# Side-chain swaps in a minibinder against a bacterial DUF4406 domain-containing protein

A binder that covers exposed nonpolar side chains must fit them closely enough to exclude water, without stranding the polar groups beside them. The site studied here, on a bacterial DUF4406 domain-containing protein, posed this problem on a largely helical surface, where tryptophan, proline, leucine and valine lay among charged residues.

Target sequence: MLESEVVLKVYIIGPVTGCKDRNLGAFCDAAYRLAEAGYEPVIPHSVVPEDAGWPRALLASVHRMLECDGVAMLPGWEHSQGACVERGVCLDIGLPPIKTVEEWIECSR

Starting 71-residue minibinder: QQEEEEEEGLTEEELEEMWEEQGDELVEILEERLKKRGLLSPSTPKKLRKIRRRFLKAMRAQRKLQRERAQ

Folding the sequences together gives this model.
């Protein structure tokens, strides 16, 4: 019961621009896995539409990421300019906690 | 409408100016968040400048990729 009262929001970062279908499958797969682990996943596709324009999309993404309790990295984040900026924010300022999707899932067990 | 006005007809110099403003906004958001949590430190300005620099570098890199794909 206490666990159902506090659900951590976890923002997912990874490559979007230049990927087939904006990499939606990978984001949705990660979101389902995080949800099964008891987290509330947030993907950029639901909060930052592609037509918002680069770089406004990235700033909007950082806004939404900072509202979350954690950040999960998809494989391939190293090749995404936006994900690298988002990761750098988390690491340099120390908020929110950032882990891989797998690490978040392991922490839920 | 806003997307059309901001992106249509912008020179590379105008894009850079816009990115500089967005970088300043990013820094302001981060600084305010750190202040509210009591986490400002003597190292904060250096961290924020580093983040701002990475933001600008990412904007330039992404623009270059978009231009290459449009060619």
């Amino acid at each position: 019961m206490l666990e159902s009262e506090v659900v951590l929001k976890v923002y997912i970062i990874g490559p979007v621009t230049g990927c087939k279908d904006r990499n939606l499958g990978a984001f949705c797969d990660a979101a389902y896995r995080l949800a099964e682990a008891g987290y509330e996943p947030v993907i950029p596709h639901s909060v930052v539409p592609e037509d918002a324009g680069w770089p406004r999309a990235l700033l909007a993404s950082v806004h939404r990421m900072l509202e979350c309790d954690g950040v999960a990295m998809l494989p391939g984040w190293e090749h995404s300019q936006g994900a690298c900026v988002e990761r750098g924010v988390c690491l340099d300022i120390g908020l929110p906690p950032i882990k891989t999707v797998e690490e978040w899932i392991e922490c839920s067990r | 409408q806003q997307e059309e006005e901001e992106e249509e007809g912008l020179t590379e110099e105008e894009l850079e100016e816009m990115w500089e403003e967005q970088g300043d906004e990013l820094v302001e958001i981060l600084e305010e968040r750190l202040k509210k949590r009591g986490l400002l430190s003597p190292s904060t300005p250096k961290k924020l400048r580093k983040i701002r620099r990475r933001f600008l570098k990412a904007m330039r890199a992404q623009r270059k990729l978009q231009r290459e794909r449009a060619q």

The binder initially engaged the site through its second and third helices. From helix 2, Leu26, Leu30 and Leu34 covered the target's Leu59, Val62, Leu66, Val89 and Ile93. From helix 3, Phe55 and Met59 met the target around Trp54, Pro55 and Leu58, while Lys50 and Arg54 formed salt bridges with target Asp92.

A script chose the swaps, and each variant was compared with the template, meaning the best design up to that point. All structures and outcomes came from computational prediction, and none was measured in an experiment.

## Gln2Lys + Ser43Ala

Predicted affinity was essentially unchanged by Gln2Lys + Ser43Ala. Neither position, in helices 1 and 3 respectively, held a steady contact with the target before or after. Binder Arg37 gained a hydrogen bond to the backbone of target Leu66, without evident benefit, and the starting design remained the template.

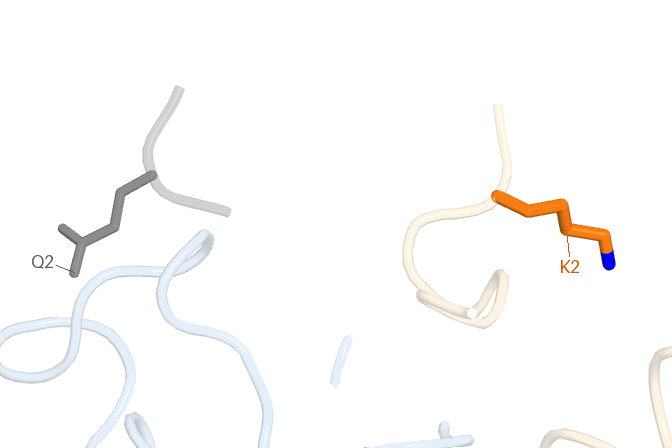
Gln2Lys, with the old binder laid onto the new pose, the old side chain in gray and the new in orange; target residues, blue in close-ups, are too distant to appear here. Dashes in these pictures mark polar contacts in a single prediction; only those that persist from model to model count as bonds in the text.

## Gln2Asn

Gln2Asn left the modelled interaction about as strong as before and was not kept. Neither amide engaged the target steadily, so shortening the side chain had little to alter.

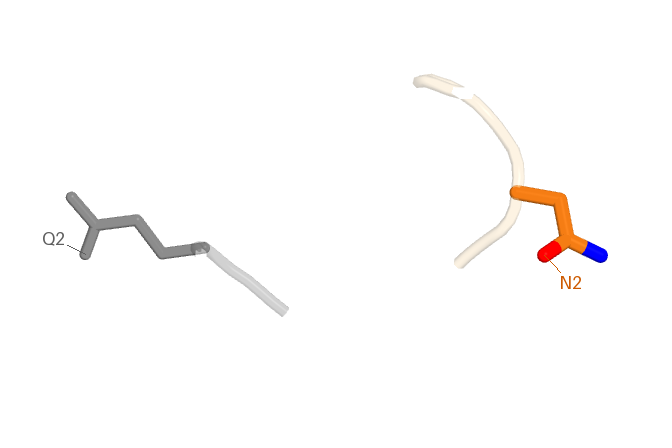
Gln2Asn, with the old binder overlaid on the new pose and no target residue near enough to draw.

## Met59Gln

With Met59Gln in helix 3, predicted affinity was higher. Methionine had lain against target Trp54, Pro55 and Leu58, whereas glutamine kept Trp54 and Pro55 but gave up Leu58. Nearby, binder Phe55 gained contact with target Pro55, and binder Ala58 with target Trp54. A polar side chain of similar length may have suited the edge of this patch and let its neighbours settle closer. This variant became the template.

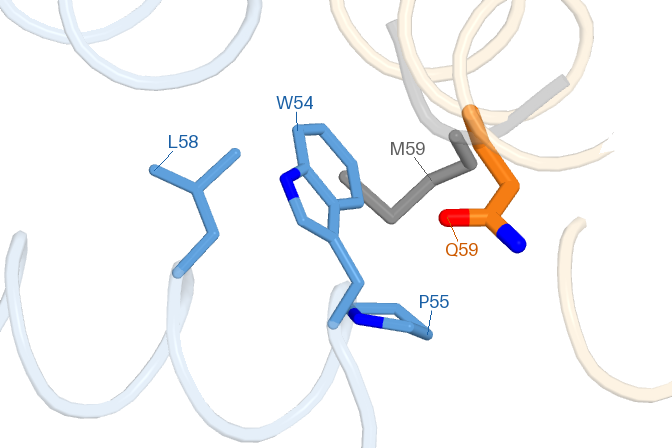
Met59Gln beside target Trp54, Pro55 and Leu58.

## Arg33Ala

The helix 2 swap Arg33Ala was predicted to stabilize the complex. In the template, arginine had rested on target Leu66 and formed a salt bridge with target Glu67, and alanine retained only the Leu66 contact. Meanwhile, binder Ile29 reached target Leu59, and binder Arg37 hydrogen-bonded to the Leu66 backbone.

Exposed salt bridges often contribute little, and removing the long side chain may have let the helix sit more snugly. The Arg37 bond is a doubtful explanation by itself, since it had appeared earlier without a gain. Ala33 was carried forward alongside Gln59.

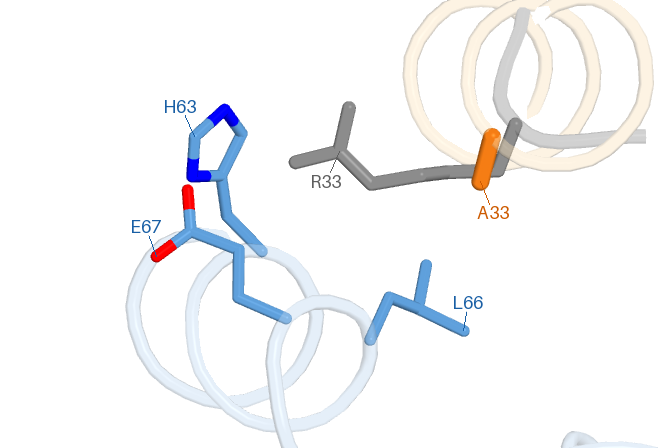
Arg33Ala with target His63, Leu66 and Glu67.

## Arg37Phe

The Arg37Phe variant was expected to be a much weaker binder and was discarded. From helix 2, arginine had donated a hydrogen bond to the backbone of target Leu66 and leaned on target Leu95. Phenylalanine only grazed these residues, suggesting that a rigid ring could not follow the path of a flexible, positively charged chain.

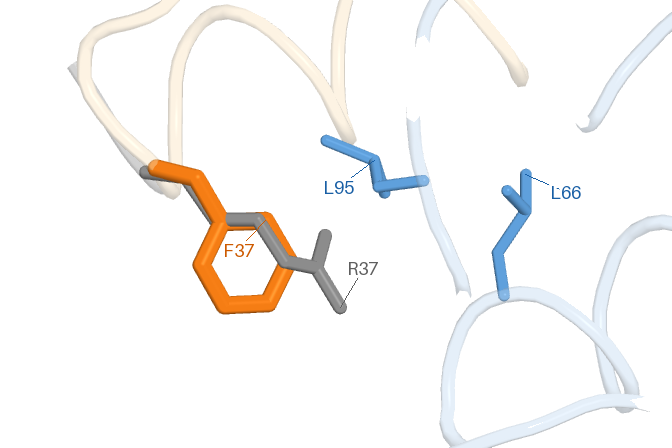
Arg37Phe near target Leu66 and Leu95.

## Ala58Glu

Ala58Glu, in helix 3, made the modelled interaction far weaker, so alanine stayed. Glutamate still touched target Trp54, as alanine had, but binder Ile51 lost target Val89 and binder Phe55 lost target Trp54. The larger, charged residue probably fitted poorly and disturbed packing along the helix.

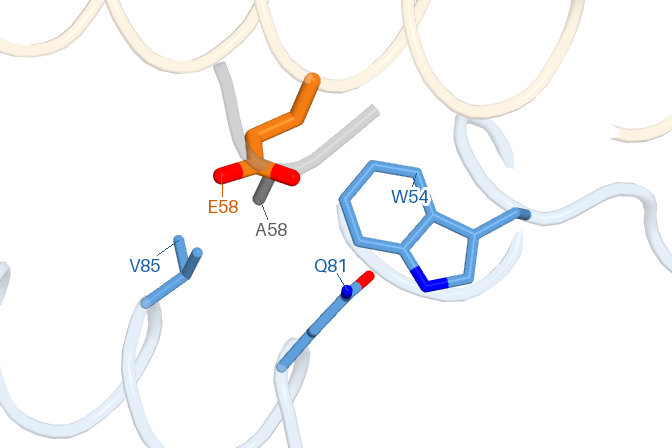
Ala58Glu among target Trp54, Gln81 and Val85.

## Gln22Glu

Gln22Glu had no appreciable effect on predicted affinity and was not adopted. The helix 2 glutamine had contacted target Pro55 and Leu59, while glutamate touched only Pro55. The added charge and lost contact were either minor or offset each other.

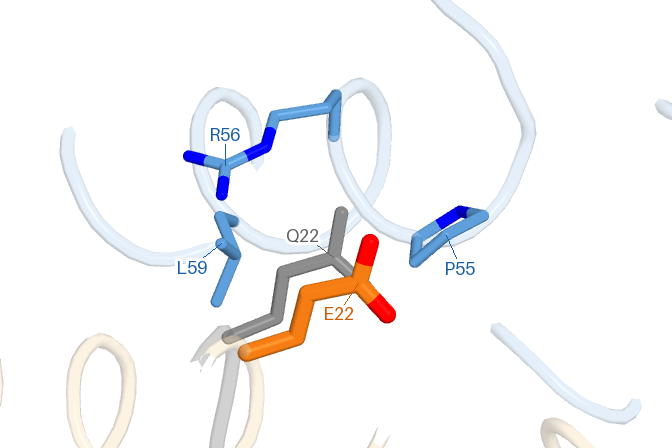
Gln22Glu with target Pro55, Arg56 and Leu59.

## Leu26Arg + Leu30Tyr

Together, Leu26Arg + Leu30Tyr were predicted to destabilize the complex severely. In the template's helix 2, Leu26 had covered target Leu59 and Val62, and Leu30 had met target Val89. The variant could not be placed reliably on the target, so its contacts were uninterpretable. A charge and a bulky phenol plausibly disrupted this nonpolar face, although neither swap could be blamed separately. Both leucines were retained.

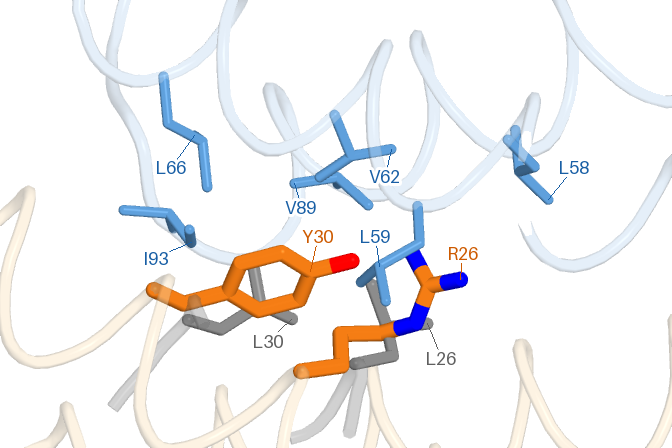
Leu26Arg + Leu30Tyr with target Leu58, Leu59, Val62, Leu66, Val89 and Ile93.

## Ala61Glu

The modelled interaction held level with Ala61Glu, and the template stood. Both side chains merely brushed target Gln81, so this helix 3 position probably had room for a charge facing solvent. Binder Ile29 lost its contact with target Leu59 at no apparent cost.

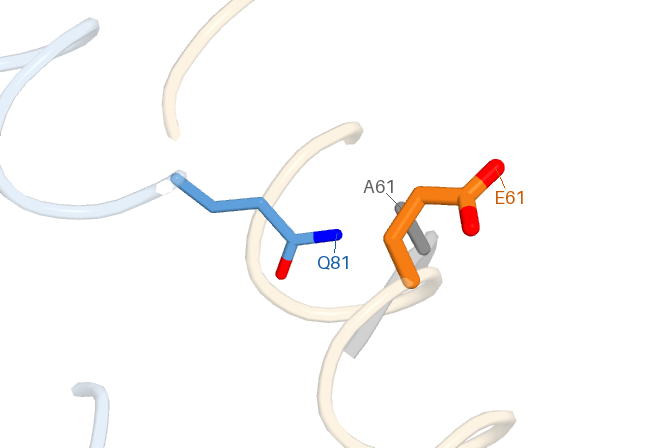
Ala61Glu near target Gln81.

## Ile29Leu

Ile29Leu was expected to bind about as well as the template and was not kept. Isoleucine had touched target Leu59 and His63, whereas leucine met Val62, His63 and Leu66. The isomers seemed to offer helix 2 comparable ways of covering this surface.

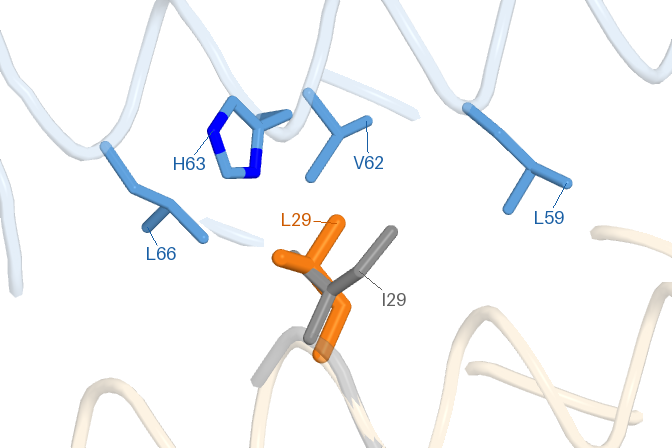
Ile29Leu alongside target Leu59, Val62, His63 and Leu66.

## Ala58Pro

Predicted affinity was far lower with Ala58Pro, which was rejected. The residue's contact moved from target Trp54 to Gln81. Binder Ile29 and Leu34 lost target Leu59 and Ile93, which were taken up by binder Phe55 and Lys47 respectively, and the salt bridge from binder Lys50 to target Asp92 disappeared. Proline adds a ring and cannot donate a helical hydrogen bond, so it may have both crowded the position and distorted helix 3.

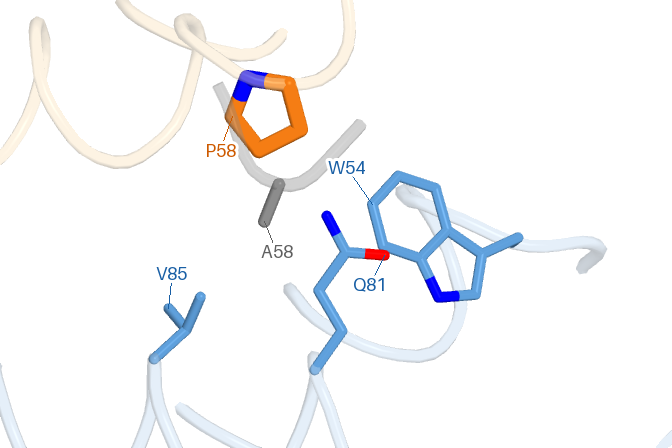
Ala58Pro with target Trp54, Gln81 and Val85.

## Glu3Gly

Glu3Gly was predicted neither to stabilize nor to destabilize the complex appreciably, and was set aside. The helix 1 glutamate had touched target Gly53, but glycine made no lasting contact, and binder Ile29 again parted from target Leu59. Neither contact appeared essential.

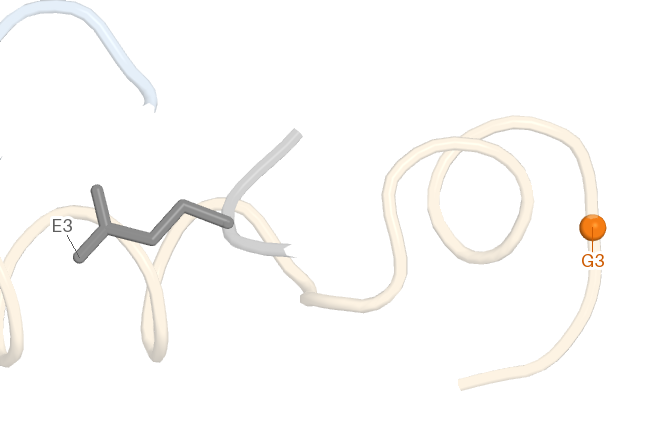
Glu3Gly, with the old binder superimposed on the new pose and no target residue within drawing range.

## Gln2Lys

Tried alone, Gln2Lys left predicted affinity much as it was. The template's glutamine had only skimmed target Asp51, and lysine found no steady partner despite its complementary charge. The swap was not retained.

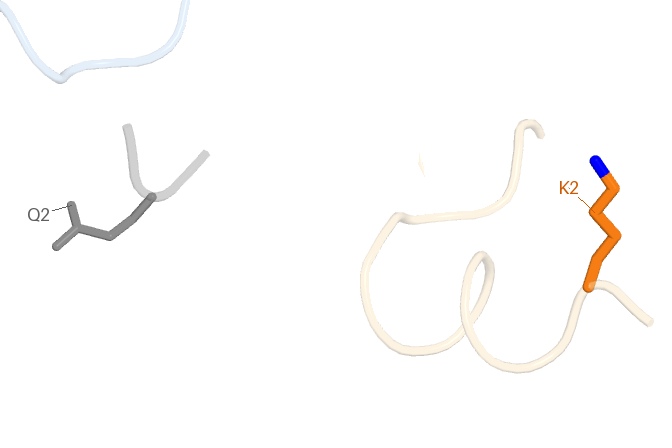
Gln2Lys, with the old binder laid over the new pose and the target too distant to show.

## Glu3Ser

With Glu3Ser, the modelled interaction scarcely changed, and the template stayed. Like glycine, serine gave up the contact with target Gly53, further suggesting that it contributed little.

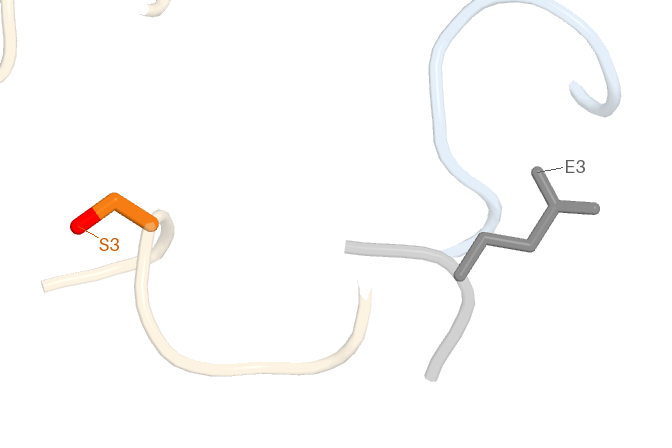
Glu3Ser, with the old binder aligned to the new pose and no target residue close enough to include.

## Ala58Ile

Ala58Ile was predicted to destabilize the complex greatly and was dropped. Isoleucine preserved the contact with target Trp54 and added one with Gln81, so the contacts alone did not explain the loss. Because charged, cyclic and branched replacements had all fared badly, the simplest inference was that helix 3 needed a small, helix-favoring residue here.

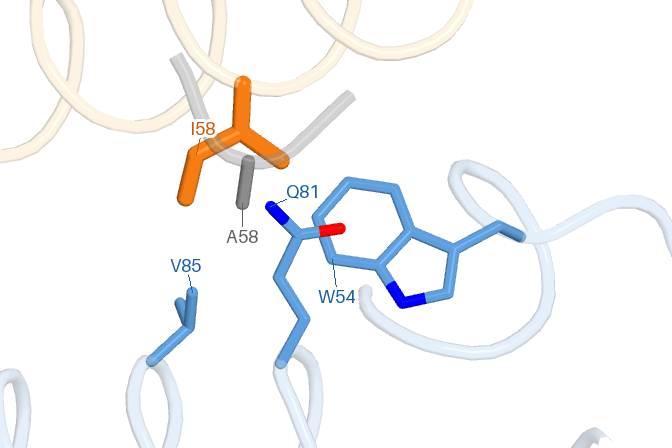
Ala58Ile beside target Trp54, Gln81 and Val85.

## Glu3Asp + Arg37Lys

Glu3Asp + Arg37Lys roughly matched the template in predicted affinity and did not replace it. Aspartate lost the contact with target Gly53, while lysine stayed against target Leu95 without the hydrogen bond to the Leu66 backbone. Unless the swaps compensated for each other, that bond was dispensable. The contrast with phenylalanine pointed instead to the value of a long, flexible cation reaching Leu95.

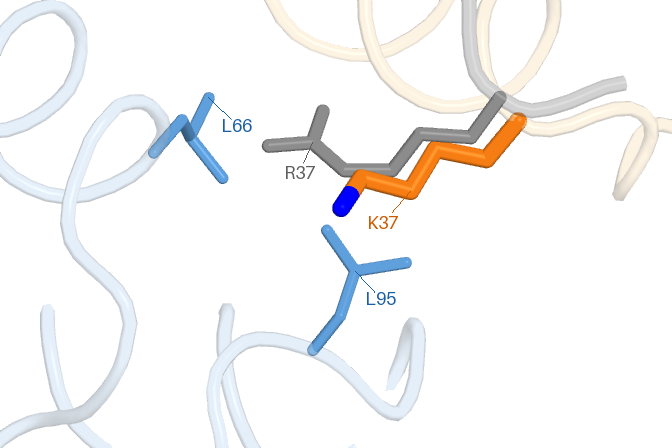
Arg37Lys with target Leu66 and Leu95.

## Glu28Gln

No real change in modelled binding followed Glu28Gln, and it was not carried forward. Although in helix 2, neither residue contacted the target consistently, so the lost charge probably mattered little to the interface.

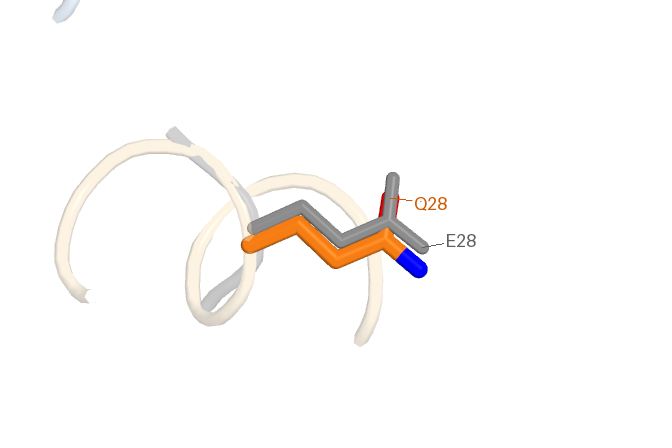
Glu28Gln, with no target residue near enough to be drawn.

## Gln1Asn + Gln22Asn

The Gln1Asn + Gln22Asn variant was expected to be a stronger binder and became the template. At the binder's N terminus, a glancing contact with target Asp51 vanished. Binder Asn22 kept the contact with target Leu59, relinquished Pro55 and formed a hydrogen bond with target Arg56, while binder Phe55 also reached Leu59. The shorter amide may have been better placed to meet the arginine than glutamine or glutamate had been. That inference remained tentative, because neither swap was tried alone.

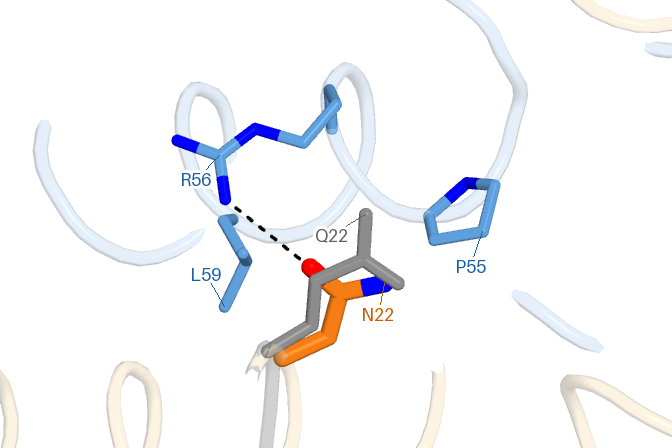
Gln22Asn with target Pro55, Arg56 and Leu59.

## Phe55Ile

The modelled interaction became much weaker with Phe55Ile, and phenylalanine was retained. Its ring had extended from helix 3 across target Trp54, Pro55, Leu58 and Leu59, whereas isoleucine reached only Leu58 and Val85. Binder Trp19 gained target Pro55, but binder Leu30 lost target Val89, and binder Lys50 lost both its packing and its salt bridge with target Asp92. The broad ring apparently helped seat both helices in a way that a smaller, branched side chain could not.

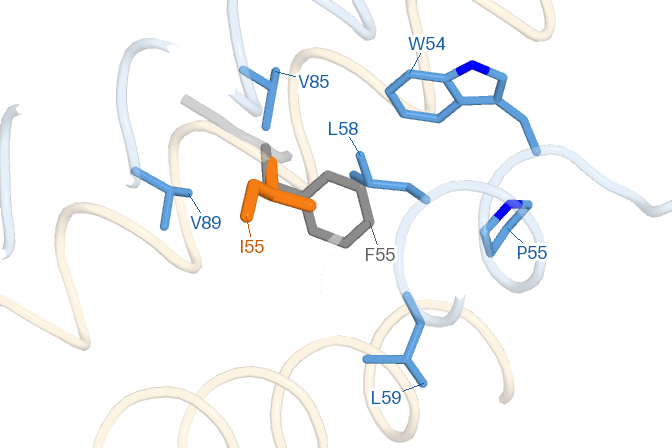
Phe55Ile among target Trp54, Pro55, Leu58, Leu59, Val85 and Val89.

## Gln1Asn + Gln22Asn + Arg33Ala + Met59Gln

The best design overall carried Gln1Asn + Gln22Asn + Arg33Ala + Met59Gln. Its predicted affinity was far higher than that of the starting binder, and its interface was modelled with confidence.

Final sequence: NQEEEEEEGLTEEELEEMWEENGDELVEILEEALKKRGLLSPSTPKKLRKIRRRFLKAQRAQRKLQRERAQ

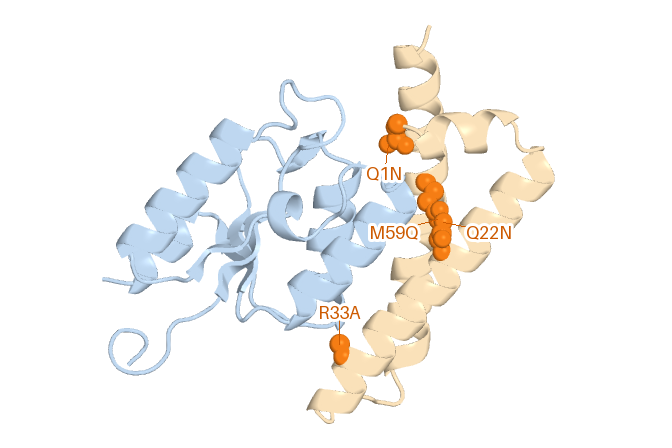
The whole final complex, with the target in pale blue, the binder in pale orange and side chains that differ from the start as orange spheres.

## What the target asked of a binder

The predictions favored a closely fitted nonpolar core. On the binder, this meant an aromatic Phe55 over target Trp54, Pro55, Leu58 and Leu59, a small Ala58 against Trp54, and leucines at 26 and 30 facing target Leu59, Val62 and Val89. Either isoleucine or leucine served at binder position 29.

Around that core, they favored binder Gln59 beside target Trp54 and Pro55, binder Ala33 against target Leu66, and arginine or lysine at binder position 37 reaching target Leu95. Binder Asn22, hydrogen-bonded to target Arg56, was probably helpful too. The final model also held salt bridges from binder Glu25 to target Arg56 and from binder Lys50 and Arg54 to target Asp92, although no swap tested them directly.

The predictions disfavored larger residues or proline at binder position 58, isoleucine at 55, phenylalanine at 37, and the combination of charge and bulk at 26 and 30. Swaps at binder positions 2, 3, 28, 43 and 61, all peripheral to the interface or outside it, made little predicted difference.